The target was ribonuclease VapC from Actinomycetes, with the sequence: MIALDASVLIAVLRSADPHHDAALGVFERDDEFVAHTLTLAEVLTGAVRTGQDQELVDLFTRLGIQELGRLENEALRLARLRAETPLKLPDCCVLLAAESQLAALATFDARLAATAAGRGVSVIGG

The starting binder was a nanobody with the sequence: QVQLQESGGGLVQAGGSLRLSCAASGNTDGLDLMGWYRQAPGKEREFVAAITKSGKAWYADSVKGRFTISRDNAKNTVYLQMNSLKPEDTAVYYCASLPDFYWGQGTQVTVSS

In silico complex, binder last:
């Protein structure tokens, strides 16, 4: 299972993104994917504005991206990550998704990658 | 930038088969994920199938086992083989280049009972 950062989802959605091919490589892995609700909401905002939001949701479902719903004690767990790491809350949501699901974490953000690796999470991208 | 042209639609009896084609032209360097969507009258466009350059494919549950997506990377062409067609498969079928959502003009598939 692979927890997805917004940077990976954005890169796969934009053919001009410098990480586009690497992002496609993540989705070509024979694996299941998870993303935090806030991560998906962040990525879907543009599709809502263009009226393609349903098509993008359908695509994510068919790629095997599961929305990680509310976790037990989520607010406290996010607060602990925010306090104990240099990450902002959106990245804390991604890290929480990876840790709670015992998943690898896919990201192109160096700070998130380094923080996740330091906590024993396998990182894809980096 | 990318132009997509569907072909192969038509009228077919229930239980019959059709093969749709989607030829891509223009700037095809970014054509890594290609797919098919369909839209029946009065409904929203829905996902049918998608395929990567490496040949990994996904299907909607309603078509799984009946439809097969394939691609010829040398021709920048994607195919949808539709078998065991049902009246509920009647729709305009659109080819899409993902993730930028470049759309073709659509091809009509009509399945008569």
């Amino acid at each position: 299972m692979i927890a997805l950062d917004a940077s990976v989802l954005i890169a796969v959605l934009r053919s001009a993104d410098p990480h586009h091919d690497a992002a496609l490589g993540v989705f070509e892995r024979d694996d299941e994917f998870v993303a935090h609700t806030l991560t998906l909401a962040e990525v879907l905002t543009g599709a809502v504005r263009t009226g393609q939001d349903q098509e993008l949701v359908d695509l994510f479902t068919r790629l095997g991206i599961q929305e990680l719903g509310r976790l037990e004690n989520e607010a406290l767990r996010l607060a602990r990550l925010r306090a104990e790491t240099p990450l902002k809350l959106p990245d804390c949501c991604v890290l929480l998704a990876a840790e709670s699901q015992l998943a690898a974490l896919a990201t192109f953000d160096a700070r998130l990658a380094a923080t996740a690796a330091g906590r024993g999470v396998s990182v894809i991208g980096g | 930038q990318v132009q997509l042209q569907e072909s192969g639609g038509g009228l077919v009896q229930a239980g019959g088969s059709l093969r749709l084609s989607c030829a891509a032209s223009g700037n095809t360097d970014g054509l890594d994920l290609m797919g098919w969507y369909r839209q029946a009258p009065g409904k929203e466009r829905e996902f049918v199938a998608a395929i990567t350059k490496s040949g990994k494919a996904w299907y909607a549950d309603s078509v799984k086992g009946r439809f097969t997506i394939s691609r010829d990377n040398a021709k920048n062409t994607v195919y949808l083989q539709m078998n065991s067609l049902k009246p509920e498969d009647t729709a305009v079928y659109y080819c899409a280049s993902l993730p930028d959502f470049y759309w073709g003009q659509g091809t009509q598939v009509t399945v008569s009972s």

All structures and changes in binding described here were predicted by computation, and none was confirmed by measurement.

## Trial 1: S54->T and D100->H

The mutant combining S54->T in CDR2 with D100->H in CDR3 was predicted to bind less avidly than the starting design, which served as the reference until a variant improved on it. In that design, binder S54 hydrogen-bonded to target E28, and binder D100 to target S15. The mutant could not be placed reliably on the target, so its contacts were unknown, and the loss could not be assigned to either substitution.

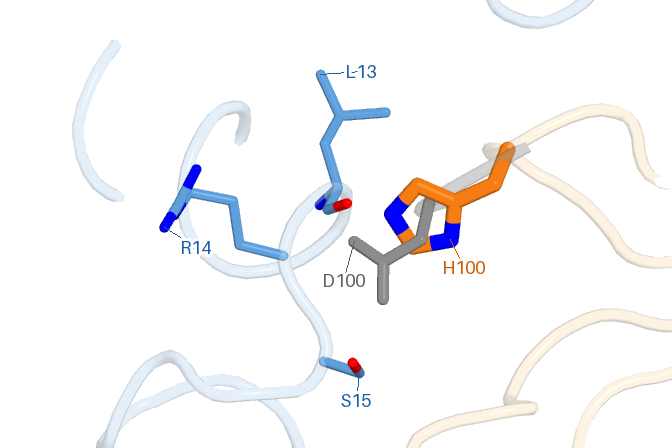
D100->H is shown near target L13, R14 and S15, with the old side chain gray, the new one orange and target residues blue. These views use one predicted model apiece and draw its polar contacts as dashes; the description keeps to bonds found in a majority of the models.

## Trial 2: D100->Y

The D100->Y variant's predicted affinity sank below that of the reference. Tyrosine replaced the short carboxylate that had hydrogen-bonded to target S15, and no dependable complex emerged. Tyrosine can form hydrogen bonds too, but its hydroxyl sits much farther from the backbone, probably too far to do the same job.

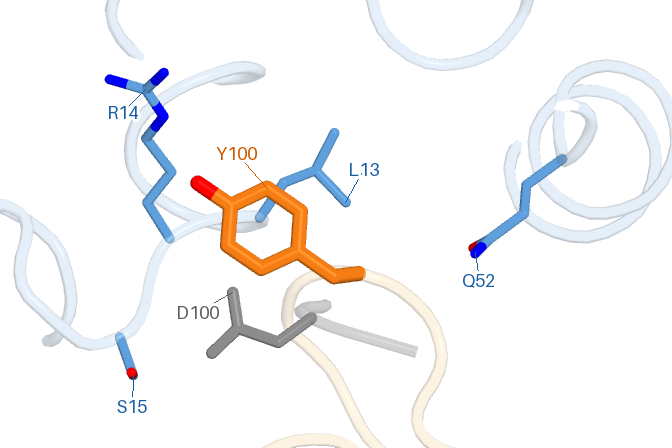
D100->Y is shown with target L13, R14, S15 and Q52.

## Trial 3: S54->L

The S54->L variant was modelled as a worse binder than the reference. Leucine has no hydroxyl with which to keep the serine's hydrogen bond to target E28. The variant's position on the target was uncertain, but a larger, nonpolar group plausibly fitted poorly beside that glutamate.

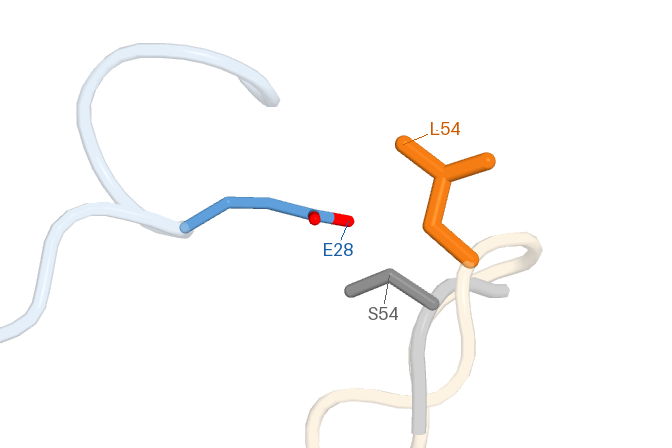
S54->L is shown beside target E28.

## Trial 4: D100->F

The binder with D100->F was expected to bind less avidly than the reference. A phenyl ring cannot replace the hydrogen bond to target S15, and again no clear binding mode was found. Since tyrosine had fared likewise, this CDR3 position seemed to prefer a compact polar group to a ring.

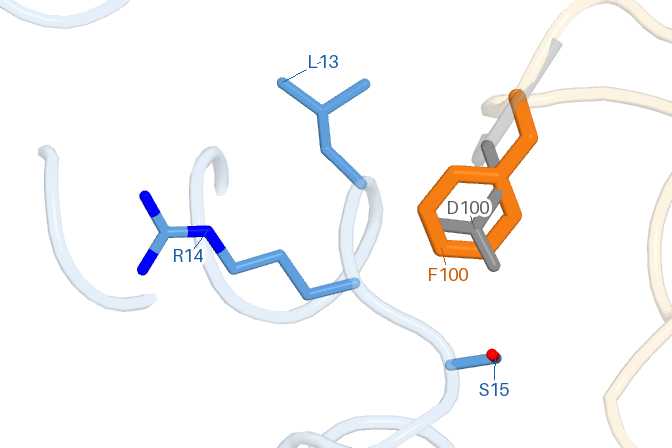
D100->F is shown with target L13, R14 and S15.

## Trial 5: L33->Q and K53->D

The mutant carrying L33->Q in CDR1 and K53->D in CDR2 was predicted to bind less avidly than the reference. Binder L33 had rested against target L59, whereas K53 had no consistent partner. Glutamine may have weakened a hydrophobic contact, or aspartate may have been repelled by the target's acidic residues. With two substitutions and no trustworthy structure, these explanations could not be separated.

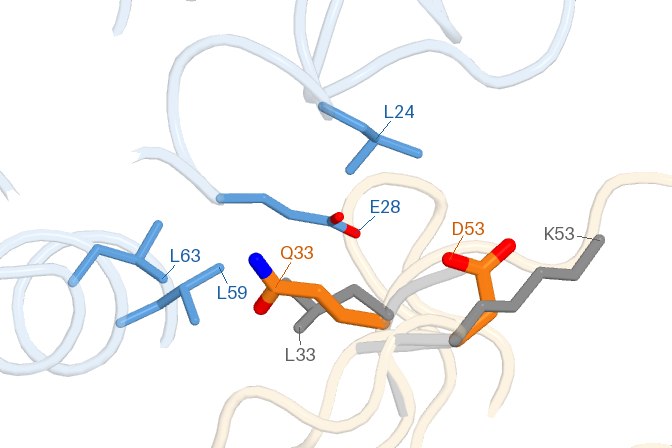
L33->Q and K53->D are shown laid onto the earlier design's pose, near target L24, E28, L59 and L63.

## Trial 6: L98->A

The computed affinity of the CDR3 variant L98->A fell below that of the reference. Binder L98 had also leaned on target L59, one leucine against another. The variant had no well-defined placement, but alanine's lone methyl group was probably too short to cover that hydrophobic part of the helix.

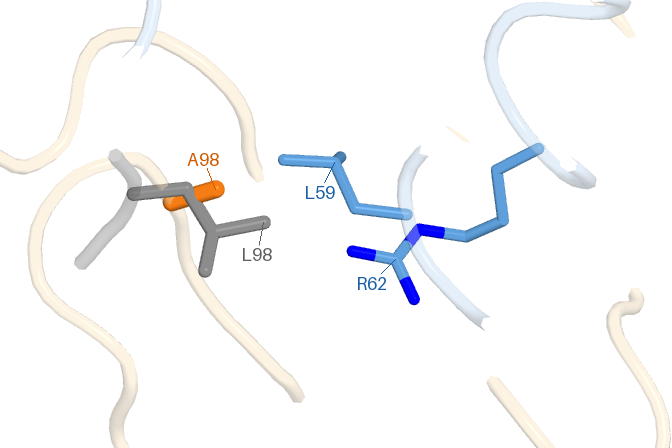
L98->A is shown with target L59 and R62.

## Trial 7: P99->Y

In the prediction, the CDR3 variant P99->Y was a worse binder than the reference. The proline had nestled among target V12, L13, R14 and H20, while the tyrosine's contacts could not be established. Proline is compact and restricts the backbone, so the substitution may have both crowded the site and loosened the loop.

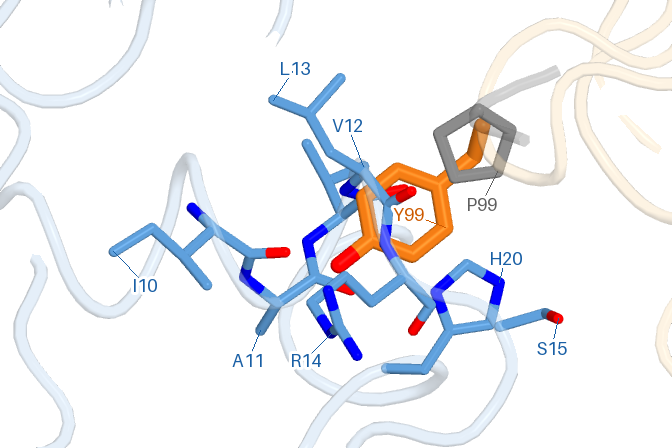
P99->Y is shown laid onto the earlier design's pose, near target V12, L13, R14, S15 and H20.

## Trial 8: F101->Y

The binder with F101->Y in CDR3 was expected to hold the target less tightly than the reference. The phenylalanine had lain against target Q52, E55 and L56, and adding one hydroxyl left no convincing complex. Burying a hydroxyl without a good partner costs its hydrogen bonds to water, which may have been the problem here.

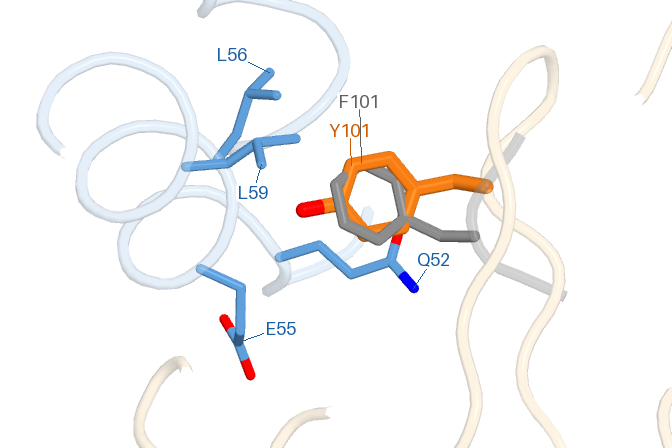
F101->Y is shown with target Q52, E55, L56 and L59.

## Trial 9: G30->S and L33->F

The mutant with G30->S and L33->F, both in CDR1, was predicted to bind more avidly than the reference. Binder position 30 only grazed target S15, whether it held glycine or serine. At position 33, the leucine had touched target L59, whereas the phenylalanine reached V12, L24 and L63.

The broader ring thus spanned hydrophobic side chains from separate stretches of the target. That made it the likelier source of the gain, although neither substitution was tested alone. Both were carried forward in the new reference.

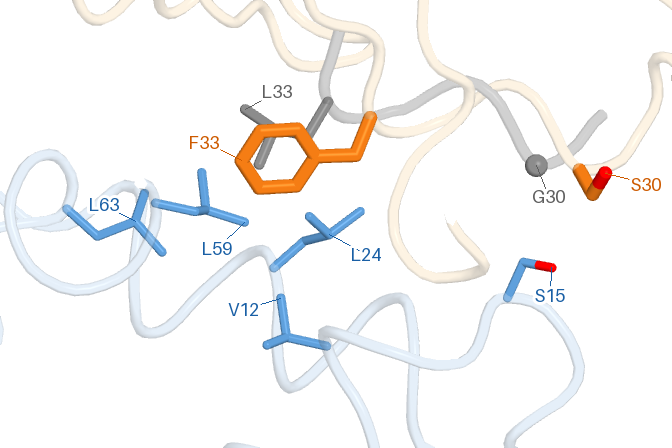
L33->F and G30->S are shown with target V12, S15, L24, L59 and L63.

## Trial 10: Y59->R and F101->Y

With Y59->R in CDR2 and F101->Y in CDR3, predicted affinity sank far below that of the reference. Binder Y59 had only brushed target R62, while F101 had packed against target Q52, E55 and L56. The variant could not be positioned with confidence. F101->Y had already been unfavorable alone, and an arginine near target R62 may have added repulsion, though its share was unknown.

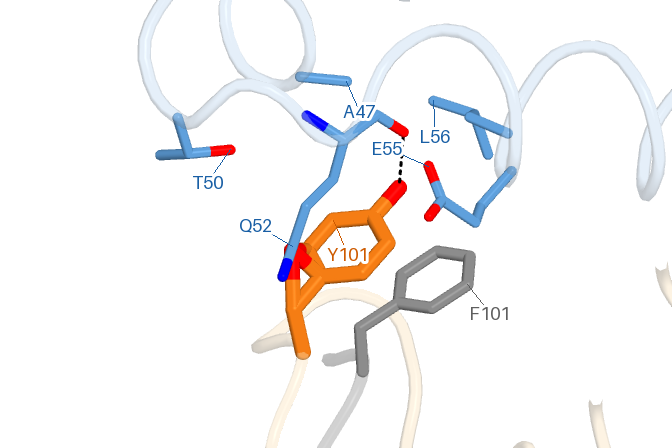
F101->Y is shown with target A47, T50, Q52, E55 and L56.

## Trial 11: T52->I

The CDR2 variant T52->I was modelled as a better binder than the reference. Threonine had hydrogen-bonded to target E28. Isoleucine gave up that bond and packed against both E28 and L24 of the target. Elsewhere, binder K56 lost a salt bridge to target D30, and binder P99 lost contact with target S15.

Covering the leucine apparently outweighed these losses, perhaps because exposed polar interactions compete with water and often yield little. I52 was kept in the new reference.

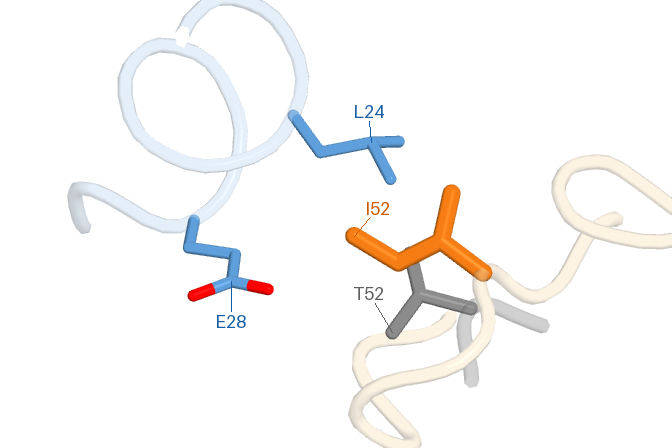
T52->I is shown with target L24 and E28.

## Trial 12: D32->E

The binder with D32->E in CDR1 was expected to bind less avidly than the reference. Aspartate had hydrogen-bonded to target H20 and touched both H20 and L24. Glutamate kept the packing but lost the bond, and its negative charge lay close to target D21. The extra methylene seemed to carry the carboxylate past a useful partner and toward a repulsive one.

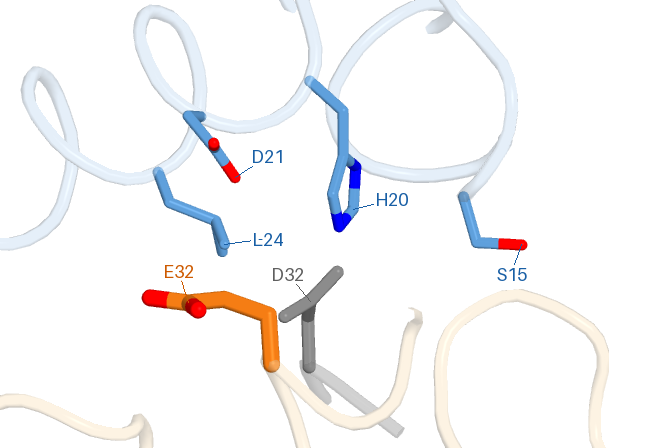
D32->E is shown with target S15, H20, D21 and L24.

## Trial 13: D29->R

The CDR1 mutant D29->R was predicted to bind far more avidly than the reference. The aspartate had made no lasting contact. The arginine formed a salt bridge with target D21, lay against H20 and hydrogen-bonded to the backbone of S15. Binder K53 also gained a salt bridge to target D21, and binder P99 gained contacts with target S15 and H20. In exchange, binder D32 lost its bond to target H20, and binder W58 its contact with target R62.

Arginine probably suited this site through both reach and charge, turning an idle acidic position into a partner for an acidic surface. This variant became the reference.

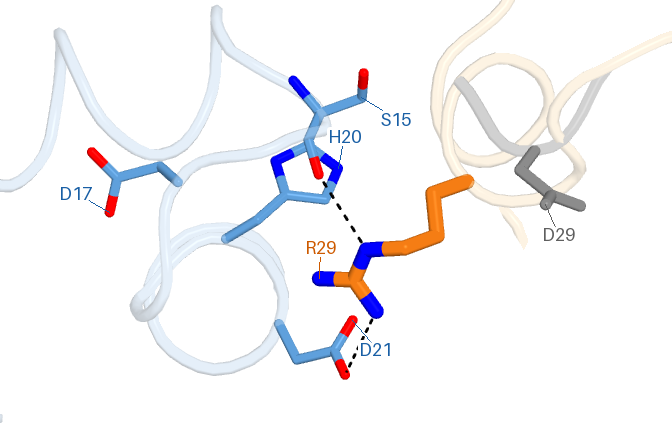
D29->R is shown with target S15, D17, H20 and D21.

## Trial 14: D32->S and I52->T

The computed affinity of the variant with D32->S and I52->T dropped far below that of the reference. Binder D32 had touched target L24 while sitting near the like charge of D21, and binder I52 had covered target L24 and E28. No reliable complex was obtained. Serine might have eased the repulsion, but any benefit was hidden in a pair that also undid the favorable substitution of trial 11.

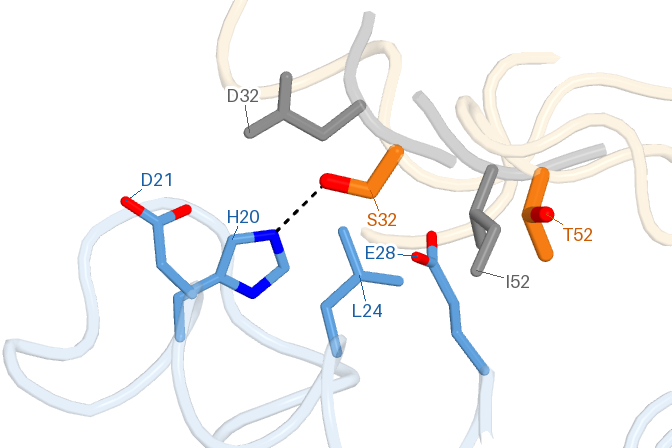
D32->S and I52->T are shown with target H20, D21, L24 and E28.

## Trial 15: S54->R

The S54->R variant was modelled as a far worse binder than the reference. The serine had rested against target E28, and arginine kept that contact while adding a salt bridge to it. However, binder R29 lost its bonds to target S15 and D21, and the binder's framework residue R45 lost its salt bridge to target E55.

Making room for the long side chain may have shifted the binder, so that one local gain cost several interactions elsewhere. Together with the leucine result, this suggested that position 54 should stay small.

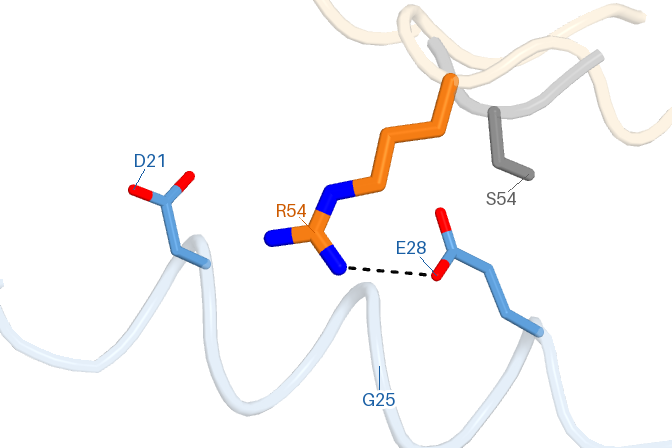
S54->R is shown with target D21, G25 and E28.

## Trial 16: I52->T

The binder with I52->T alone was expected to bind far less avidly than the reference. Threonine recovered its hydrogen bond to target E28 but no longer touched L24. Binder R29 and K53 both lost their salt bridges to target D21, and binder F47 left target L59. New packing against target V12, S15 and R62 did not compensate.

Isoleucine therefore appeared to support neighboring contacts as well as its own. This reversion could have accounted for trial 14, leaving the effect of D32->S unresolved.

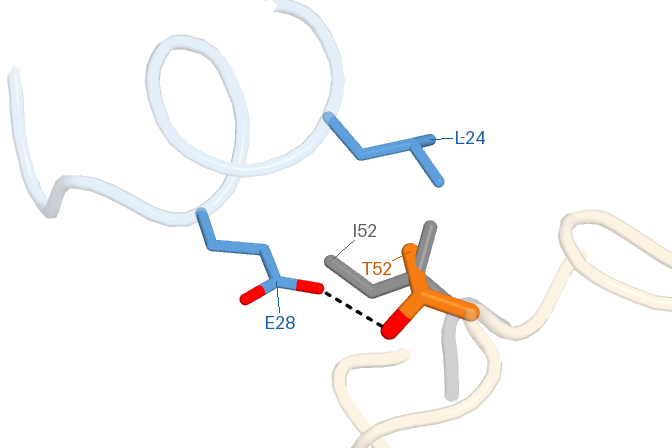
I52->T is shown with target L24 and E28.

## Trial 17: N27->W

The CDR1 mutant N27->W was predicted to bind far less avidly than the reference. Asparagine had only skimmed target S15, and tryptophan found no stable partner. Binder W58 regained target R62, but binder D100 lost its bond to target S15, P99 its contact with target H20, and R45 its salt bridge to target E55. The contacts at position 27 did not explain so large a loss, though the bulky ring may have disturbed the loops indirectly.

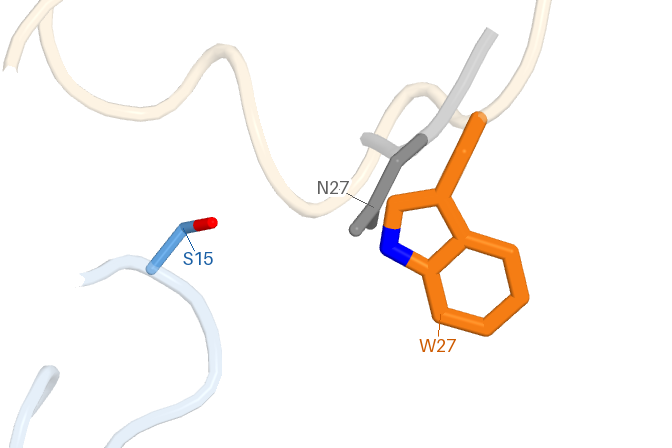
N27->W is shown near target S15.

## Trial 18: W58->M

The predicted affinity of the CDR2 variant W58->M fell below that of the reference. Tryptophan had packed against target L63, while methionine touched both R62 and L63, and binder D32 regained its bond to target H20. Yet binder F33 lost target V12 and L24, and binder F47 lost target L59. The rigid indole may have held the other aromatic residues against the target in a way flexible methionine could not.

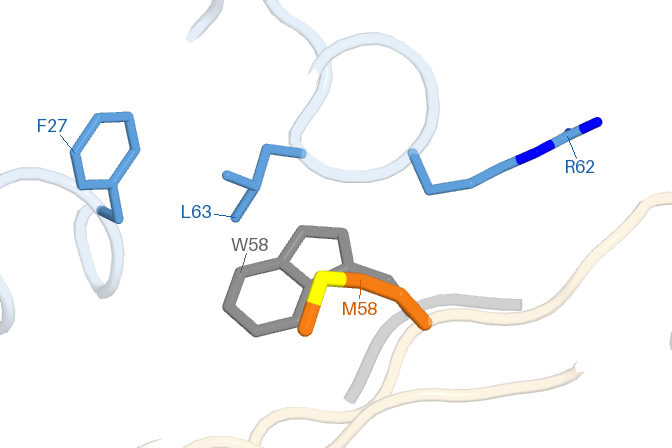
W58->M is shown with target F27, R62 and L63.

## Trial 19: D100->Y

Made on the current reference, D100->Y gave a far worse binder in the prediction. Aspartate had hydrogen-bonded to target S15, and its backbone to the backbone of target L13. Tyrosine lost both bonds and lay against target R14 instead. Binder D32 regained its bond to target H20, but binder F33, R45 and P99 lost interactions with target L24, E55 and S15, respectively. As before, a ring seemed a poor replacement for a short polar anchor.

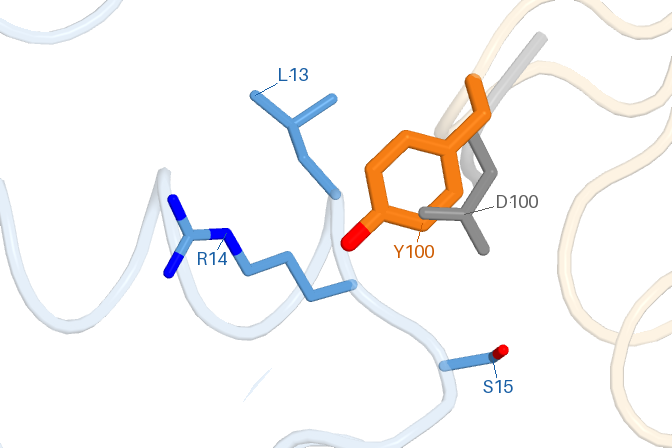
D100->Y is shown with target L13, R14 and S15.

## The resulting design

The best design was the reference established in trial 13, carrying D29->R, G30->S, L33->F and T52->I. It was predicted to bind far better than the starting nanobody, and its interface was modelled with confidence.

Its sequence was: QVQLQESGGGLVQAGGSLRLSCAASGNTRSLDFMGWYRQAPGKEREFVAAIIKSGKAWYADSVKGRFTISRDNAKNTVYLQMNSLKPEDTAVYYCASLPDFYWGQGTQVTVSS

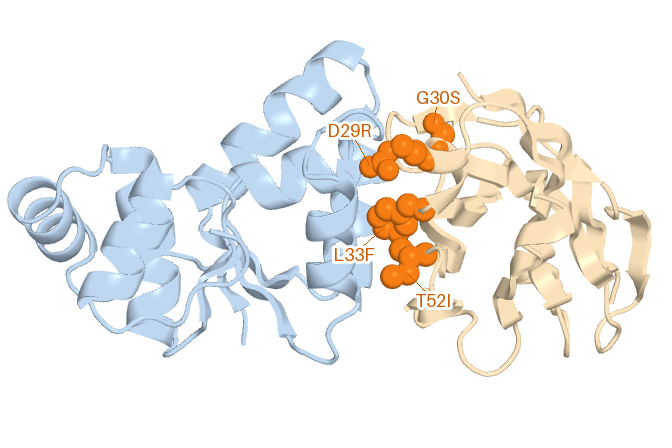
The whole final complex is shown with the target pale blue, the binder pale orange and the side chains that differ from the start as orange spheres.

## What the target wanted

The predictions favored hydrophobic cover for target V12, L24, L59 and L63, supplied by aromatic binder residues F33, F47 and W58 and aliphatic I52 and L98. Nearby, binder F101 lay against target Q52, E55 and L56, accompanied by hydrogen bonds from framework residues Y37 and W103.

Around this core, they favored complementary charges. Binder R29 and K53 paired with target D21, binder R45 with target E55, and binder D61 with target R62, although those two framework positions were never varied. Along target L13 to S15, the preferred binder residues were a compact proline at 99 and a hydrogen-bonding aspartate at 100.

The predictions argued against bulky replacements at binder positions 27, 54, 99 and 100, a longer acid at 32, a hydroxyl on the ring at 101, and smaller side chains at 52, 58 and 98. They also disfavored a new hydrogen bond or salt bridge to target E28 when it came at the expense of packing on L24 or pairing with D21.